Client: The target is a restriction endonuclease from a Chloroflexota bacterium: MMFRWGLNGSSGRALRAEAHHVMASVRELSWEGYSSLIADIFRRRGHAVFAGEGPDSDVIDMELSRDGAGRLLVNCQLRGMRQISTAPLEEMVMVAERNGADAVLLITDGDFSPEAHSFAAGHPLILVDGDALLELVLELTLGNESERRVGTRIARLFNRGAFN

The starting minibinder is: MSEEEIRAAFAETLARLERFAERGGSLADLRELLRDAKPFVETGDEPFGALFRVGMRIVRSGDPEEHYEIATDFLARIL

Structure prediction before any mutation:
């Protein structure tokens, strides 16, 4: 959970209105703007981001590199659809296997069908729907101050020598 | 907390998650374990990588399916 839940009813309504506005803006982005936003989300989280290459580059939009995570492939082409069926997932399982991927992130601004969720279980797929995408976007812009403060303190202890 | 105490706490949390990945458990147990693990994600690449790998083991098992939902939500948020 990337957000602090407040008990303020006025703040809750304002936050929901802002959330709706943010997603409307995301849905209006050009392809370049949308893919850049997604890349920025992952860069902020410590990933190096590379363009998809090779014979599957038409369905691999980017590859994420971060120590310990292995090969992570991203498909974020599923825009403007209300509900995603199993067919794109079946394709991306085959893509993952052909490319030796440890996981594939499938990102949409819509929803995944119940059948898609059932299919994904047991496969190297991480499904990011519109609600999850919104949370990632809000974390990029607003942050989580309490968790950042704790994480920074712990990171300083674990990574003491890395910044000298 | 001392650095030694933090490293020990992470090692214990990771060991509990690894046992969960091997043996299973209740959905409530999984939710609690992932909540306990989340603060360590931001401490560096080693804790992130270890937590990502155990999360993917739970996702790839696929059984029970409700564990997949919790594990993939966790993975989507730590990525």
């Amino acid at each position: 959970m990337m957000f602090r839940w407040g008990l303020n009813g006025s703040s809750g309504r304002a936050l929901r209105a802002e959330a709706h506005h943010v997603m409307a803006s995301v849905r209006e982005l050009s392809w370049e703007g949308y893919s850049s936003l997604i890349a920025d989300i992952f860069r902020r989280r410590g990933h190096a981001v590379f363009a998809g290459e090779g014979p599957d580059s038409d369905v691999i939009d980017m590859e994420l590199s971060r120590d310990g995570a292995g090969r992570l492939l991203v498909n974020c082409q599923l825009r403007g659809m209300r509900q995603i069926s199993t067919a794109p997932l079946e394709e991306m399982v085959m893509v993952a296997e052909r490319n030796g991927a440890d996981a594939v992130l499938l990102i949409t601004d819509g929803d995944f069908s119940p059948e898609a969720h059932s299919f994904a279980a047991g496969h190297p797929l991480i499904l990011v729907d519109g609600d999850a995408l919104l949370e990632l976007v809000l974390e990029l812009t607003l942050g989580n101050e309490s968790e950042r403060r704790v994480g920074t303190r712990i990171a300083r202890l674990f990574n003491r020598g890395a910044f000298n | 907390m001392s650095e030694e105490e933090i490293r020990a706490a992470f090692a214990e949390t990771l060991a509990r998650l690894e046992r969960f990945a091997e043996r299973g458990g209740s959905l409530a147990d999984l939710r609690e374990l992932l909540r306990d693990a989340k603060p360590f994600v931001e401490t560096g690449d080693e804790p992130f990588g270890a937590l990502f790998r155990v999360g993917m083991r739970i996702v790839r098992s696929g059984d029970p399916e409700e564990h997949y939902e919790i594990a993939t939500d966790f993975l989507a948020r730590i990525l």

Consultant: All structures and outcomes here are computed predictions, untested by experiment.

Client: What does P39I do in the first round?

Consultant: Binder Pro39, in helix 2, has no consistent target contact. The variant is predicted to bind far more weakly, so the start remains the running best. It cannot be placed reliably on the target. Contacts don't explain this, though proline may help shape the binder.

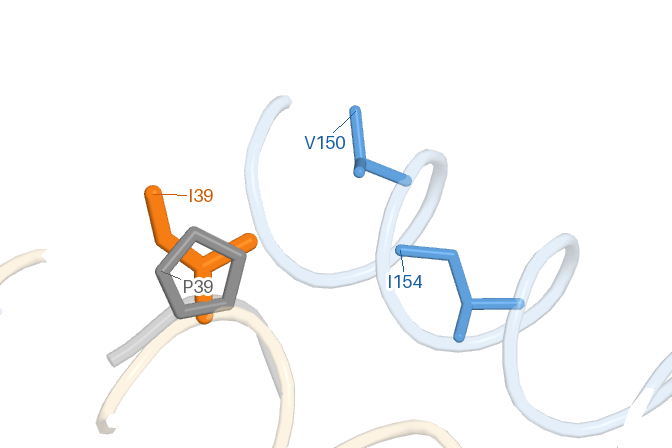
P39I overlaid on the earlier pose near target Val150 and Ile154, with the old side chain gray, the new orange and target residues blue. The close-ups each come from a single predicted structure, whose polar contacts are dashed; some don't hold up in repeat predictions, and the text doesn't count them.

Client: What about K38E+S61V?

Consultant: Binder Lys38, in helix 2, has no lasting partner, and Ser61, in helix 3, grazes target Gly122. The pair is computed to be favorable and becomes the running best. Neither new residue adds a contact, and binder Arg77 loses its salt bridge to target Glu135, so the gain goes unexplained.

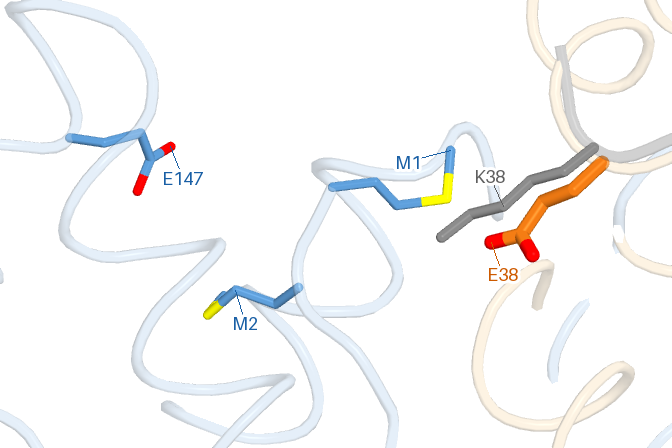
K38E with target Met1, Met2 and Glu147.

Client: And A76V?

Consultant: Binder Ala76, in helix 4, only brushes target Arg45, Ile126, Val128 and Leu136. With valine, the design is predicted to bind more tightly, and the mutation is kept. Val76 rests against target Leu136, and its backbone hydrogen-bonds to Arg45. The larger side chain probably fills hydrophobic space that alanine leaves open.

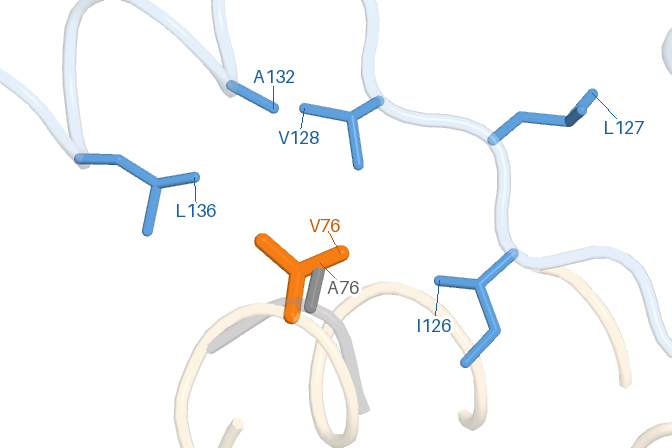
A76V with target Ile126, Val128 and Leu136.

Client: How does V59Y+Y68R fare?

Consultant: Binder Val59, in helix 3, shares a backbone hydrogen bond with target Gly122. Binder Tyr68, in helix 4, lies against target Ala120 and Ala121 and bonds to Leu125's backbone. Much weaker binding is predicted, so the pair is dropped. The binder shifts: Tyr59 now bonds to target Leu125's backbone and Arg68 to His117's, while binder Phe52 and Glu65 lose contacts. The new side chains may fit only at the expense of the wider interface.

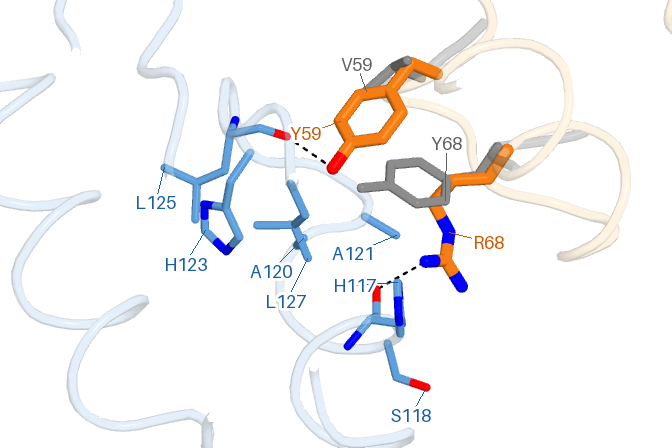
V59Y+Y68R with target His117, Ala121 and Leu125, the old binder overlaid on the new pose.

Client: What comes of G49L+F52Q+G62T+I78D?

Consultant: Binder Phe52, in helix 3, nestles against target Ala69, Leu72, Asp102 and Ala103. The others make glancing contact: Gly49 with target Asp67 and Gly68, loop residue Gly62 with Ala121 and Gly122, and Ile78 with Arg66. This set is computed to be strongly unfavorable and is discarded. No dependable binding arrangement emerges. Trading a packed aromatic ring for polar glutamine is a plausible cause, but any of the four could contribute.

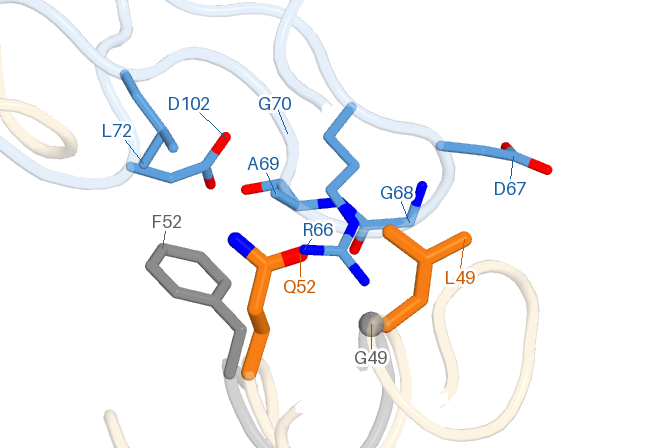
F52Q and G49L overlaid on the earlier pose near target Asp67, Ala69 and Leu72.

Client: Does V61I+V76I change anything?

Consultant: Binder Val61 skims target Gly122, while Val76 meets target Leu136 and bonds through its backbone to Arg45. Predicted binding is about the same, so both valines stay. Ile61 still skims Gly122, and Ile76 adds packing with target Ile126 and Val128. Valine may already supply most of what this patch rewards.

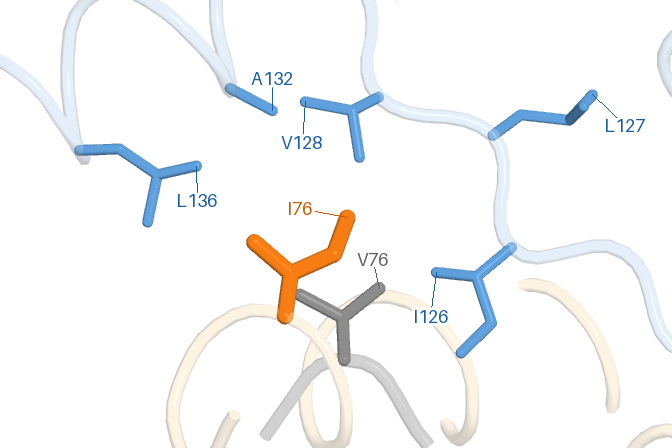
V76I with target Ile126, Val128 and Leu136.

Client: And M56R?

Consultant: Binder Met56, in helix 3, sits against target Ala103, Pro124 and Ile126. The arginine variant is predicted to bind far more weakly, and methionine stays. The variant's position on the target becomes uncertain, likely because this nonpolar patch offers nothing to offset burying a charge.

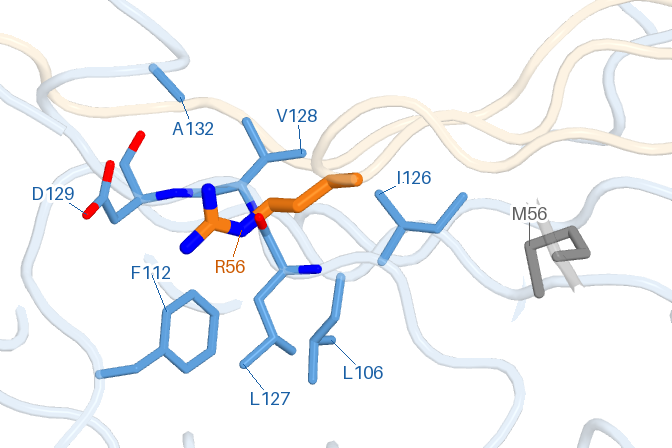
M56R overlaid on the earlier pose, with target Ile126, Leu127 and Val128.

Client: What happens with T13F+D63L+Y68R+V76E?

Consultant: Binder Thr13, in helix 1, and Asp63, in a loop, lack regular target partners. Tyr68 engages target Ala120, Ala121 and Leu125, and Val76 engages target Arg45 and Leu136. The combination is computed to be highly unfavorable and is set aside. It yields no trustworthy complex. Charges at two packing positions, 68 and 76, are suspects, though neither is tested alone.

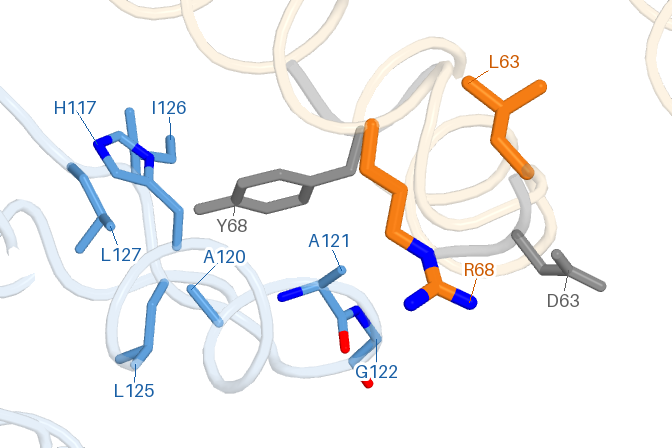
Y68R and D63L overlaid on the earlier pose near target Ala120, Ala121 and Leu125.

Client: How about G49T?

Consultant: Binder Gly49, in helix 3, lightly touches target Asp67 and Gly68. The mutation is computed to be roughly neutral, and the running best stands. Thr49 hydrogen-bonds to target Asp67's backbone and leans on Gly68. There seems to be room for a small side chain, but the new bond may merely replace one with water.

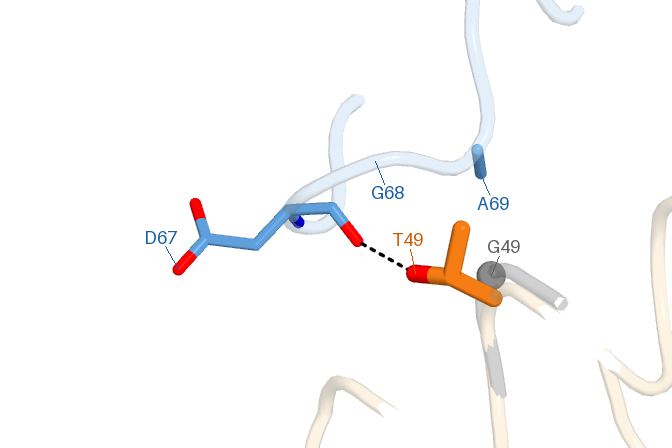
G49T with target Asp67, Gly68 and Ala69.

Client: What does V41K+F48L+Y68F+D73T do?

Consultant: Binder Val41 grazes target Arg66, and Phe48, in helix 3, lies against Arg66 and Ala69. Tyr68 has its target alanine contacts and bond to Leu125, while binder Asp73 has no stable partner. This design is predicted to bind much more weakly and is dropped. Leu48 loses target Ala69, and Phe68 keeps the alanines but, lacking a hydroxyl, loses the hydrogen bond. Lys41 and Thr73 make little or no contact. Either loss could matter, and this round cannot separate them.

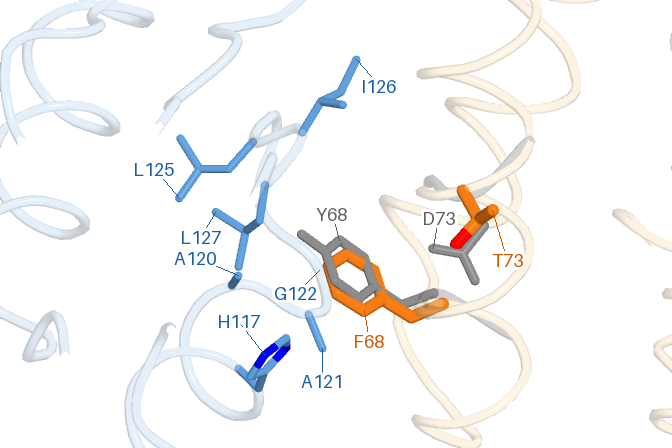
Y68F and D73T with target Ala120, Ala121 and Leu125.

Client: And L27A+D63P+E69R+T72N?

Consultant: Of these binder residues, only Thr72, in helix 4, has a consistent contact, with target Ile126. Tighter binding is predicted, and all four mutations enter the running best. Pro63 meets target Ala121, and Arg69 rests on and hydrogen-bonds to target His117. Asn72 keeps Ile126 and adds target Leu127, bonding to its backbone, while Ala27 remains unengaged. Binder Phe52 loses target Asp102 and Ala103, but broader contact along helix 4 may outweigh that. No single mutation can take the credit.

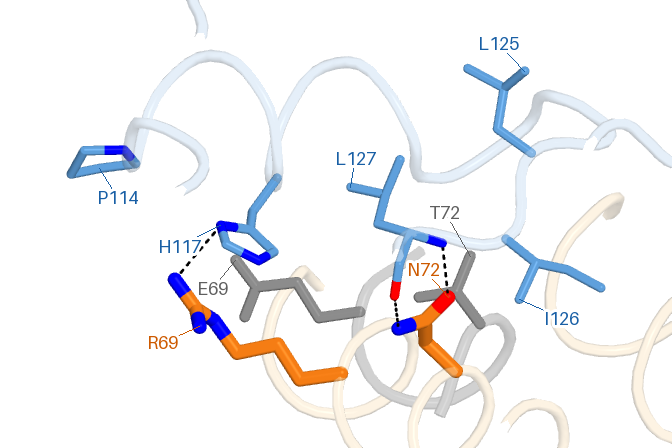
T72N and E69R with target His117, Ile126 and Leu127.

Client: What is the effect of E3A?

Consultant: Binder Glu3, in helix 1, makes no sustained target contact. Predicted binding is essentially unchanged, so glutamate stays. Ala3 just reaches target Ala162, suggesting a peripheral position.

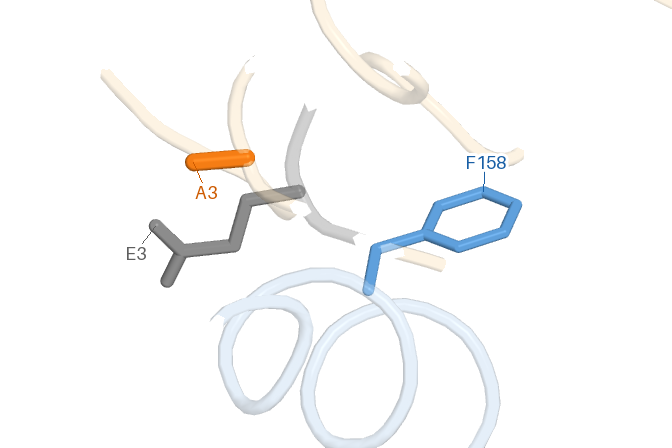
E3A with target Phe158.

Client: How does D45S+Y68Q compare?

Consultant: Binder Asp45, in helix 3, forms a salt bridge with target Arg66 but sits against the like-charged Asp67. Tyr68 now touches target Leu127 alongside its earlier partners. The pair is computed to be about neutral and is not adopted. Ser45 gives up both attraction and repulsion, which may cancel. Gln68 keeps only the target alanines, while binder Pro63 loses its contact and Arg69 its hydrogen bond. New contacts from binder Phe52 and Ile78 may compensate, and the bond to target Leu125 seems dispensable here.

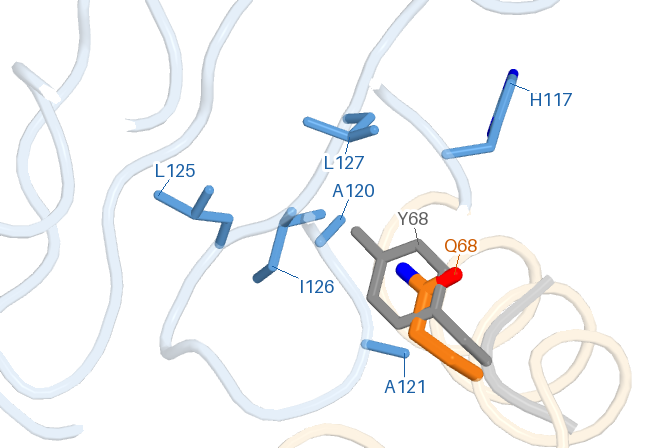
Y68Q with target Ala120, Ala121 and Leu125.

Client: What about E42I+T43K+R69T+L79Y?

Consultant: Binder Glu42 and Thr43, in helix 2, have no settled partners, and Arg69 engages target His117. The terminal Leu79 touches target Leu105 and bonds through its backbone to Arg45 and His47. The variant is predicted to bind far more weakly and is discarded. Tyr79 adds packing with target Phe42, His47 and Leu72 but loses the Arg45 bond, while binder Thr69 and Glu65 no longer press against His117. That lost coverage, or tyrosine's bulk, may be responsible.

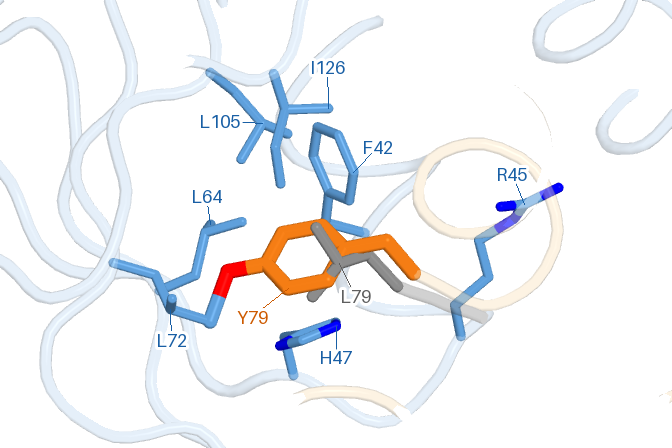
L79Y with target Phe42, His47, Leu72 and Leu105.

Client: And E42S+F48L+R69E+N72F?

Consultant: Binder Glu42 is unengaged, Phe48 meets target Arg66 and Ala69, Arg69 holds target His117, and Asn72 lies along target Ile126 and Leu127. These mutations are computed to be strongly unfavorable, leaving the running best in place. Ser42 stays unengaged and Leu48 keeps both partners, but Glu69 scarcely reaches His117. Phe72 adds target Ala120 yet loses the bond to Leu127's backbone, and binder Arg53 loses its bond to target Gly68. Added hydrophobic contact apparently fails to cover these losses, though individual effects are unresolved.

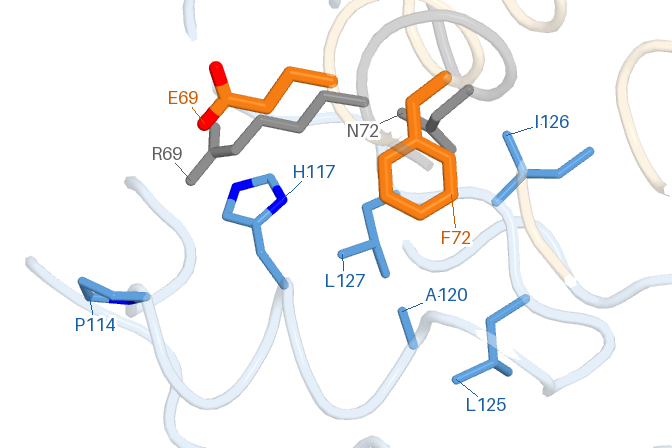
N72F and R69E with target His117, Ala120 and Leu127.

Client: Which design is best overall?

Consultant: The one carrying L27A+K38E+S61V+D63P+E69R+T72N+A76V. It is predicted to bind far more tightly than the start, with a confidently modelled interface.

Its sequence is: MSEEEIRAAFAETLARLERFAERGGSAADLRELLRDAEPFVETGDEPFGALFRVGMRIVRVGPPEEHYRIANDFLVRIL

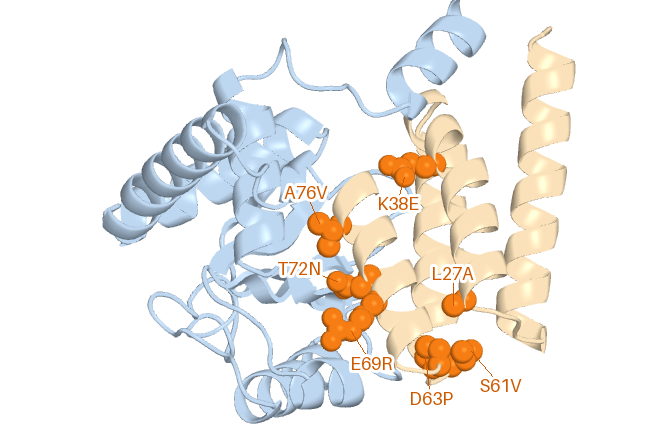
The whole final complex, with the target pale blue, the binder pale orange and side chains that differ from the start as orange spheres.

Client: What does this target want from a binder?

Consultant: The predictions favor hydrophobic packing from helices 3 and 4, supported by hydrogen bonds to the target's backbone. Single mutations give the clearest evidence: nonpolar Met56 against target Ala103, Pro124 and Ile126, and valine over alanine at binder position 76, near target Val128. The best design also keeps aromatic Phe48 and Phe52 around target Ala69, Leu75 on target Ile126 and Leu79 on target Leu105.

With less certainty, the predictions favor Pro63 beside target Ala121, long polar Arg69 reaching target His117, and Asn72's amide at target Leu127. Binder position 68 suits tyrosine, although glutamine is tolerated alongside D45S.

They argue against arginine at 56 and, from combined mutations only, against charges at 68 or 76, glutamine at 52, leucine at 48 and replacing Arg69. Extra contacts alone, as with Thr49 or Ile76, do not ensure tighter predicted binding.